# Mutating a minibinder against a cupin type-2 domain-containing protein

The target is a cupin type-2 domain-containing protein.

Target sequence: MYQLNRYNEMKITEVAQLESVKNPHNVDVRKVFEAPDTSAVVITLKPGESLKKHVTPVAVFFYVLEGTGVVETGEERQSVGRDSVVESPAMIAHTWKNESNAVVRILVVKILTTGKGKDTRLR

Starting binder sequence: SLAHSMREMRKFAKRSPPEGKAKFRAVERALRRLERKRREAGGDEEDPAVVAADDAFDDARRDFARFIMKQQVV

Predicted complex (target, then binder):
């Protein structure tokens, strides 16, 4: 991908400078990476906000950047704080909730994995 | 489970434009072919026709999943 005045191959994105995109959850979502088989966003949940229960068709992992959020998957419910990673398999419903009095920021990475040879990264 | 995954994919296809619906129909066709090859091979998962049908089913599933992933913001 070319941009005017491009002089190096590294791309640096400051998330605070991105605009939030419209989404069904009505929370702050900023797109930080796009590739054919991978995408990533940073989500900010204000106190009381949530990502509504939903399913993704590909594997997902979450990295909690700031604060402590509650993730619910199936019948499990866990409070997850900064510097923690949560893996969620394809086709399994999940939610995130901010039940705290501070913001929660989460990096969400969707990965379409290979089928042959059984990719073990997200098992 | 495969049954669960197929149900979720069907829900996505129902909400999809024609391209997504077509990709899901390809998933369904590939699954039916895989099931047929398994029966013809007596359950031998190493049978070349079963391996080929399994690969085609996986390819169809991945193509559909990629389409849906690009439609979702989150």
């Amino acid at each position: 991908m070319y941009q005017l005045n491009r002089y190096n191959e590294m791309k640096i994105t400051e998330v605070a400078q991105l605009e939030s995109v419209k989404n069904p959850h009505n929370v702050d979502v900023r797109k930080v990476f796009e590739a054919p088989d991978t995408s990533a966003v940073v989500i900010t949940l204000k106190p009381g906000e949530s990502l509504k229960k939903h399913v993704t068709p590909v594997a997902v992992f979450f990295y909690v950047l700031e604060g402590t959020g509650v993730v619910e998957t199936g019948e499990e419910r866990q409070s997850v704080g900064r510097d923690s990673v949560v893996e969620s398999p394809a086709m399994i419903a999940h939610t995130w909730k901010n039940e705290s009095n501070a913001v929660v920021r989460i990096l969400v990475v969707k990965i379409l994995t290979t089928g042959k040879g059984k990719d073990t990264r997200l098992r | 489970s495969l049954a669960h995954s197929m149900r979720e994919m069907r829900k996505f296809a129902k909400r999809s434009p024609p391209e997504g619906k077509a990709k899901f129909r390809a998933v369904e066709r590939a699954l039916r072919r895989l099931e047929r090859k398994r029966r013809e091979a007596g359950g031998d998962e190493e049978d070349p026709a079963v391996v080929a049908a399994d690969d085609a089913f996986d390819d169809a599933r991945r193509d559909f999943a990629r389409f849906i992933m690009k439609q979702q913001v989150v």

All structures and binding outcomes here are computed predictions, not experimental measurements.

## Arg66Glu, Met69His and Gln72Ile

In the starting binder, Arg66 forms a salt bridge with target Asp37 and touches Leu112. Binder Met69 rests against target Asp37, Val58 and Lys110, while binder Gln72 hydrogen-bonds to the target's Val55 backbone.

Mutating all three gives a far poorer predicted binder. No reliable complex emerges, so repulsion between the new glutamate and Asp37 is only a possible cause.

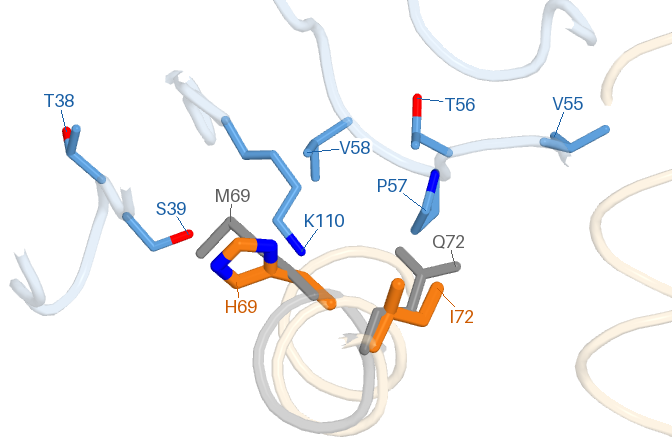
Met69His and Gln72Ile, with old side chains gray, new ones orange and target residues, including Val55, Val58 and Lys110, blue. In every panel, a dashed line is a polar contact in that particular model; the text counts only contacts that most of the models share.

## Met69Gln

This step changes only the methionine lying against target Asp37, Val58 and Lys110. The result is a poorer predicted binder than the start. Glutamine keeps Val58 and Lys110 but loses Asp37, suggesting that a polar amide fits here less well than a flexible, nonpolar thioether.

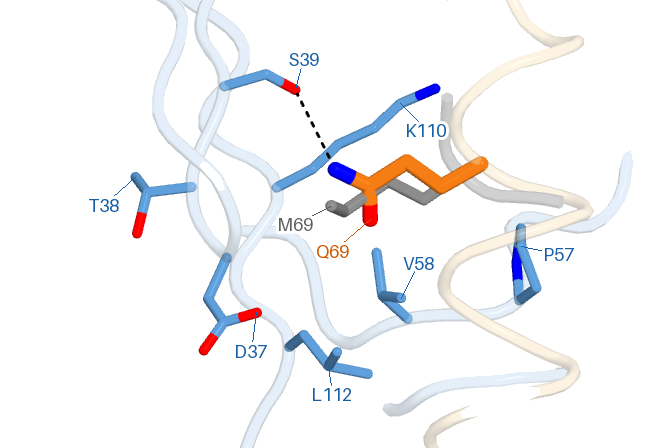
Met69Gln beside target Asp37, Val58 and Lys110.

## Met69Trp, Lys70Leu and Val73Ser

Met69 now changes along with Lys70 and Val73, which touch target Pro36 and Asn23 respectively. Together they make a poorer predicted binder.

Tryptophan additionally reaches target Thr38, Ser39 and Leu112, but the leucine and serine hardly engage. Binder Gln72 loses its hydrogen bond, and Val74 leaves target His25 and Val29. A loosened binder tail may outweigh the extra packing.

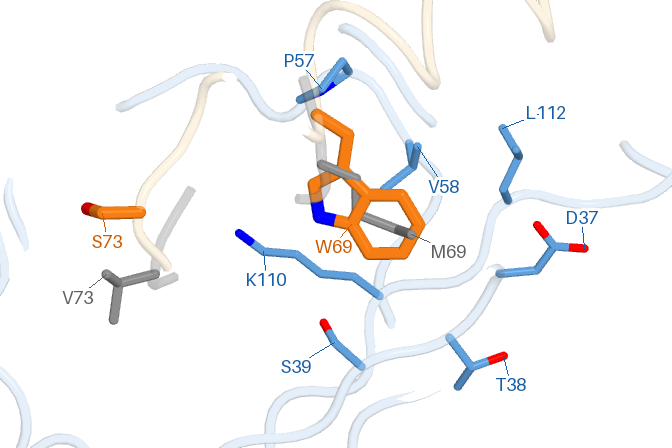
Met69Trp and Val73Ser, with target Asp37, Thr38, Ser39 and Leu112.

## Phe12Glu, Arg66Met and Met69Tyr

Phe12, in the binder's first helix, covers target Val55 and Pro57; Arg66 and Met69, in the third, both meet target Asp37. Their replacement yields a far poorer predicted binder, with no dependable placement on the target. Putting charge on a nonpolar patch and removing a salt bridge could both contribute.

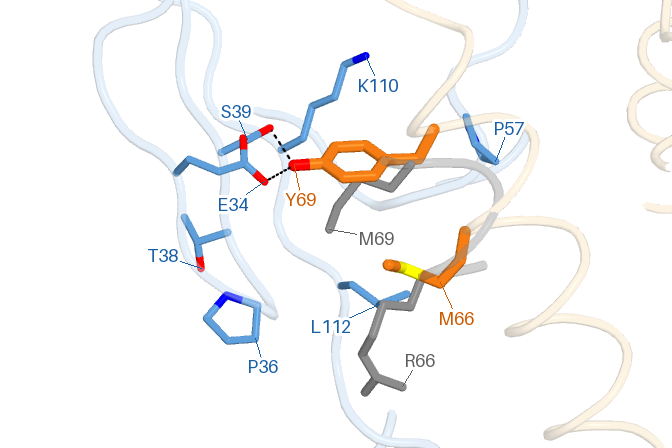
Met69Tyr and Arg66Met, with target Pro36, Lys110 and Leu112.

## Ser5Asp

Ser5, in the first helix, only grazes target Met91. With aspartate, the design is a better predicted binder and becomes the running best. The new side chain settles against Met91. Closer packing may help, though it does not explain why a charged group suits this spot.

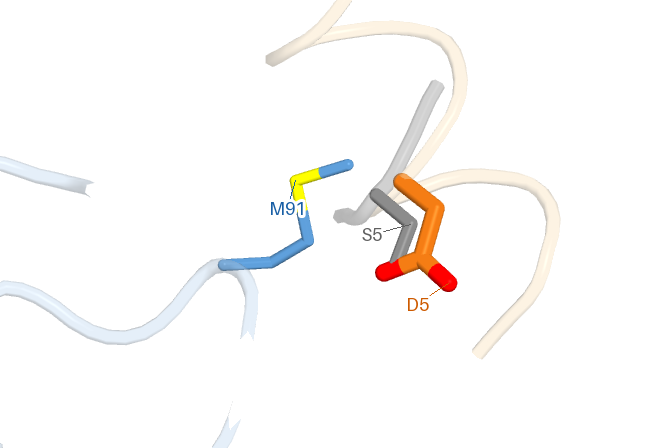
Ser5Asp beside target Met91.

## Ile68Met and Lys70His

In the running best, Ile68 touches target Pro57. Binder Lys70 lies against target Glu34 and Pro36, with a salt bridge to Glu34 and a hydrogen bond to the Ala35 backbone. The double mutant is a better predicted binder, and both mutations carry forward.

Methionine stays on Pro57, while histidine hydrogen-bonds to Glu34 and the backbones of Ala35 and Pro36. Binder Phe12, Arg66 and Met69 gain target Thr56, Pro36 and Thr38 respectively. The third helix may sit more snugly, but neither mutation is tested alone.

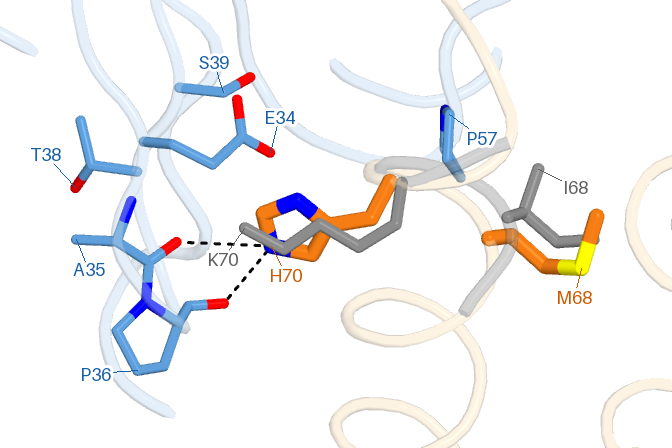
Lys70His and Ile68Met, with target Glu34, Ala35, Pro36 and Pro57.

## Phe12Leu, Arg62Glu and Met68Ile

Phe12 spans target Val55, Thr56 and Pro57, and binder Met68 shares that proline. Arg62 in the third helix follows the target's Leu112–Gly115 loop, hydrogen-bonding to its backbone. This step produces a better predicted binder and a new running best, with Ile68 restored.

Leucine touches only Pro57, and glutamate keeps target Leu112 and Thr114 without the hydrogen bonds. However, binder Glu8 reaches target Val55, and Gln72 gains a hydrogen bond to target Thr56. The smaller leucine may make room for both.

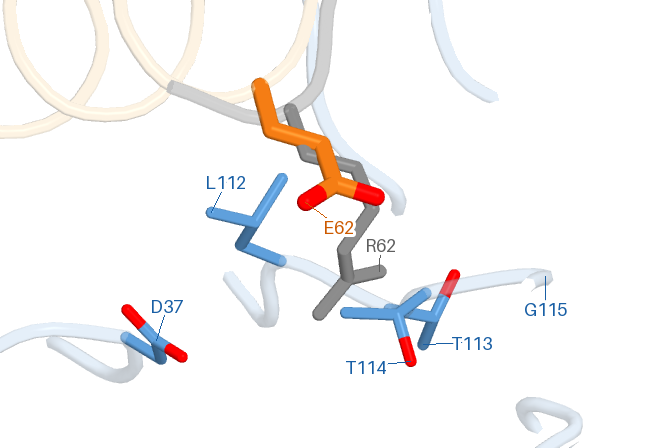
Arg62Glu beside target Leu112, Thr113 and Thr114.

## Glu8Ser, Asp59Tyr and Ala65Val

Binder Glu8 and Ala65 touch target Val55 and Pro57 respectively, while Asp59 forms a salt bridge with target Lys116. The variant is a poorer predicted binder.

Valine adds target Val58 and serine shifts to target Met91, but tyrosine finds no lasting partner. Losing the salt bridge and Gln72's bond to target Thr56 probably costs more than the added packing returns.

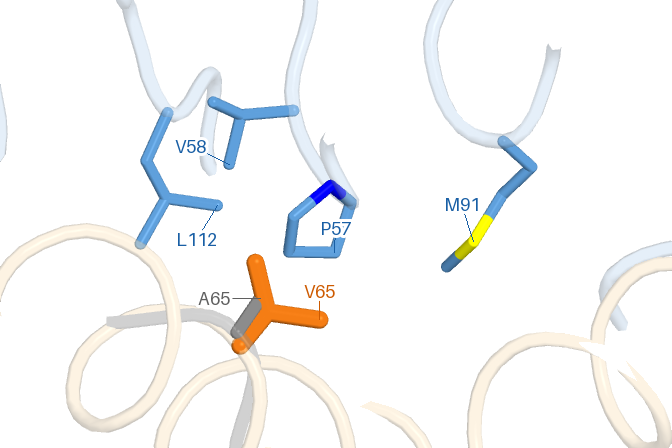
Ala65Val beside target Pro57 and Val58.

## Glu62Arg and Met69Gln

Glu62 sits on target Leu112 and Thr114, and Met69 now nestles among target Asp37, Thr38, Val58 and Lys110. A far poorer predicted binder results from changing both.

Arginine gains a salt bridge to Asp37 and a bond to the target's Thr113 backbone, yet glutamine loses Asp37 and Thr38. That lost packing likely contributes, given Met69Gln's earlier effect alone.

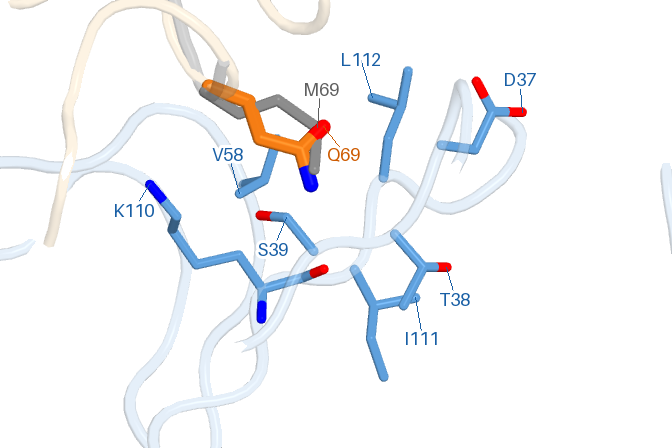
Met69Gln among target Asp37, Thr38, Val58 and Lys110.

## Glu8Gly, Asp59Arg and Arg61Gly

Glu8 meets target Val55, Asp59 pairs with target Lys116, and binder Arg61 has no stable target partner. Mutating them gives a poorer predicted binder.

The Lys116 bridge disappears, as does binder His4's hydrogen bond to the target's Met91 backbone, although binder Asp58 now pairs with target Arg121. The new arginine may repel Lys116, and the glycines may destabilize their helices.

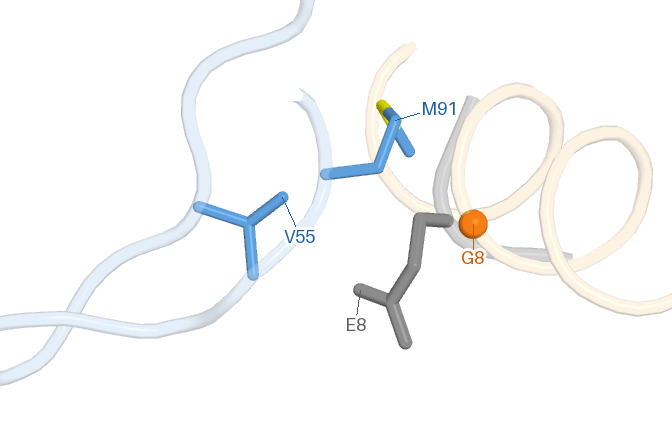
Glu8Gly near target Val55 and Met91.

## Met69Asn

Asparagine replaces the methionine held among target Asp37, Thr38, Val58 and Lys110. This single mutation makes a far poorer predicted binder.

It adds a hydrogen bond to Lys110 but leaves Asp37 and Thr38. Binder Arg66 and His70 lose target Pro36 and Glu34 respectively, and Glu62 nears the target's like-charged Asp37. Methionine seems to position its neighbors as well as fill space.

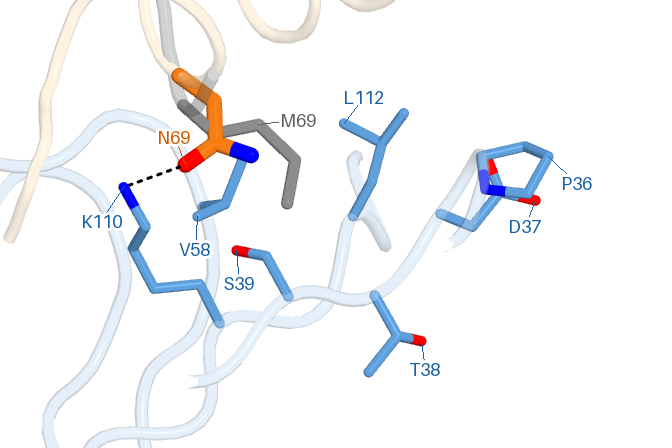
Met69Asn among target Asp37, Thr38, Val58 and Lys110.

## Ile68Trp and Met69Val

This step enlarges Ile68, on target Pro57, and shortens Met69, beside target Val58 and Lys110. The design is a far poorer predicted binder.

Tryptophan stays on Pro57. Valine's backbone hydrogen-bonds to target Ser39 and Lys110, but packing against Lys110 is lost. Its short, branched shape may suit neither site nor helix, though tryptophan's bulk could also matter.

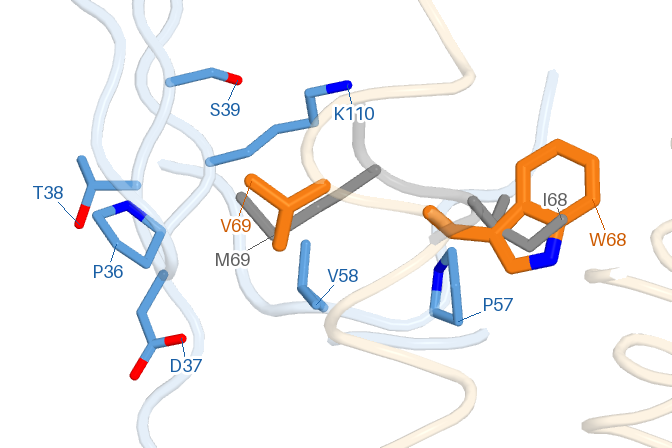
Met69Val and Ile68Trp, with target Ser39, Pro57 and Lys110.

## His4Glu, Arg66Lys and Ile68Lys

His4 bonds to the target's Met91 backbone, Arg66 engages target Pro36, Asp37 and Leu112, and Ile68 touches target Pro57. The combination is a far poorer predicted binder.

Glutamate makes no lasting contact, and binder Asp5 and Met9 also leave Met91. Binder Lys66 keeps the salt bridge but loses Pro36, while Lys68 remains on the target proline. A displaced first helix is one plausible cause.

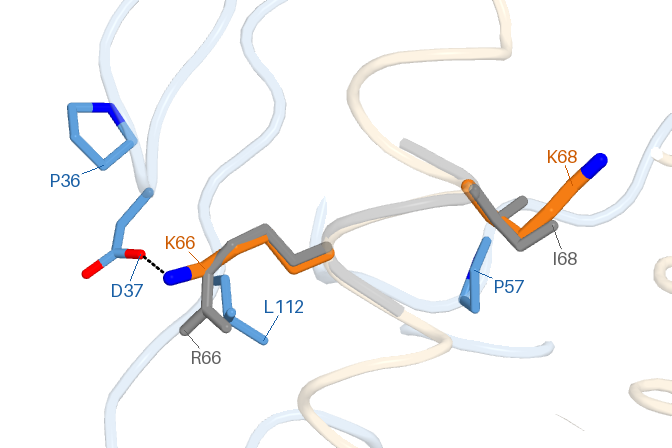
Arg66Lys and Ile68Lys, with target Pro36, Asp37, Pro57 and Leu112.

## Arg66Thr

Here Arg66 changes alone, from its place between target Pro36, Asp37 and Leu112. Threonine makes the design a poorer predicted binder. It retains only Leu112, suggesting that arginine's reach and its positive charge beside Asp37 are useful.

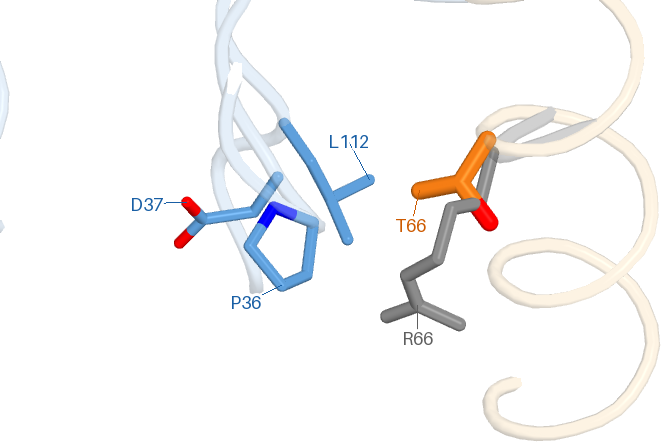
Arg66Thr beside target Pro36, Asp37 and Leu112.

## Met9Asn, Arg66Asn and Gln72Met

Met9 leans on target Met91, Arg66 pairs with target Asp37, and Gln72 hydrogen-bonds to target Thr56 and the Val55 backbone. With all three replaced, this is a far poorer predicted binder.

Binder Asn9 scarcely reaches the target, Asn66 trades the salt bridge for a bond to the target's Pro36 backbone, and Met72 touches Thr56 without side-chain hydrogen bonds. These separate losses probably add up.

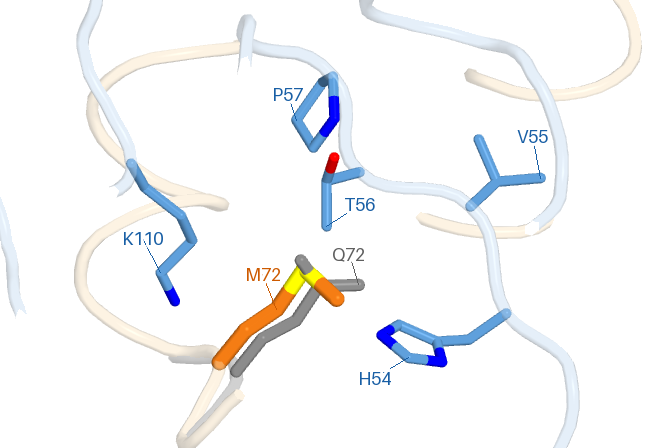
Gln72Met beside target Val55, Thr56 and Lys110.

## Glu8Leu, Asp59Ile and Val74Ala

The binder's terminal Val74, against target His25, Val29 and Ile43, changes with Glu8 and Asp59, the partners of target Val55 and Lys116. The outcome is a poorer predicted binder.

Alanine keeps Val29 and gains a backbone bond to target His54, leucine moves to target Met91, and isoleucine finds no steady contact. Reduced tail packing and the missing salt bridge may share responsibility.

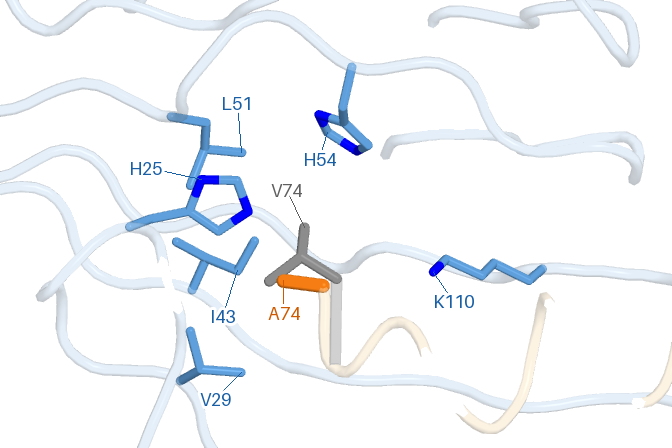
Val74Ala among target His25, Val29, Ile43 and His54.

## Asp59Val and Val74Glu

Asp59, paired with target Lys116, becomes nonpolar, while Val74, among target His25, Val29 and Ile43, becomes charged. This gives a poorer predicted binder.

Glutamate hydrogen-bonds to target His54 but leaves Val29, and the Lys116 bridge is gone. Either that loss or charge in partly nonpolar surroundings could account for it.

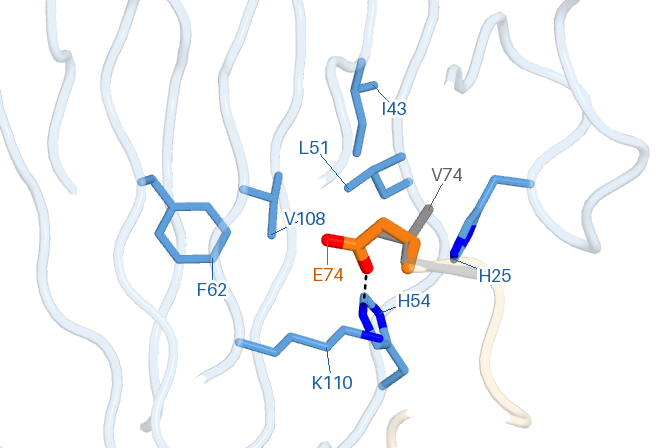
Val74Glu among target His25, Ile43, His54 and Lys110.

## Leu12Phe and Glu62Asp

Leu12 touches target Pro57, and Glu62 touches target Leu112 and Thr114. The double mutant is a poorer predicted binder than the running best.

Aspartate keeps the same partners. Phenylalanine regains target Val55 and Thr56, while binder Glu8 and Gln72 lose their respective contacts with them. This fits the idea that the ring crowds its neighbors, although positions 12 and 62 again change together.

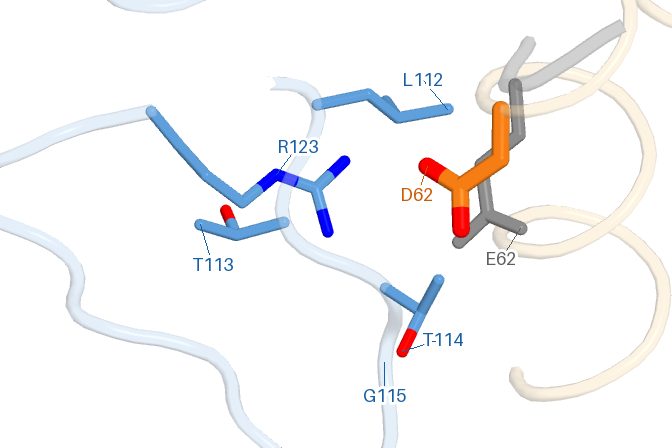
Glu62Asp beside target Leu112 and Thr114.

## Ser5Asp, Phe12Leu, Arg62Glu and Lys70His together

The overall best design carries these four mutations and is a far better predicted binder than the start, with a confidently modelled interface.

Final sequence: SLAHDMREMRKLAKRSPPEGKAKFRAVERALRRLERKRREAGGDEEDPAVVAADDAFDDAREDFARFIMHQQVV

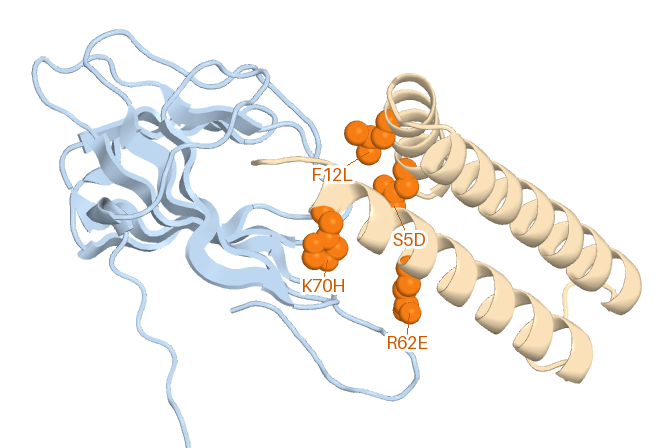
The final complex, with the target pale blue, the binder pale orange and side chains that differ from the start as orange spheres.

## What this target wants from a binder

The predictions most clearly favor methionine at binder position 69, fitting among target Asp37, Thr38, Val58 and Lys110; every design replacing it fares worse. Single mutations also support a long, positive Arg66 beside target Asp37, and Asp5 beside target Met91.

Combined mutations give less certain guidance. On the first helix, they favor His4 and Met9 at target Met91 and a modestly sized, nonpolar Leu12 on target Pro57. On the third, they favor acidic Asp59 near target Lys116, Glu62 on target Leu112, nonpolar Ile68 on target Pro57, and hydrogen-bonding His70 along target Glu34–Pro36. In the tail, they favor polar Gln72 at target Val55 and Thr56, and nonpolar Val74 against target His25, Val29 and Ile43.

The predictions argue against polar amides at position 69, removing the salt bridges at 59 and 66, and gaining local contacts at the expense of the first helix or tail.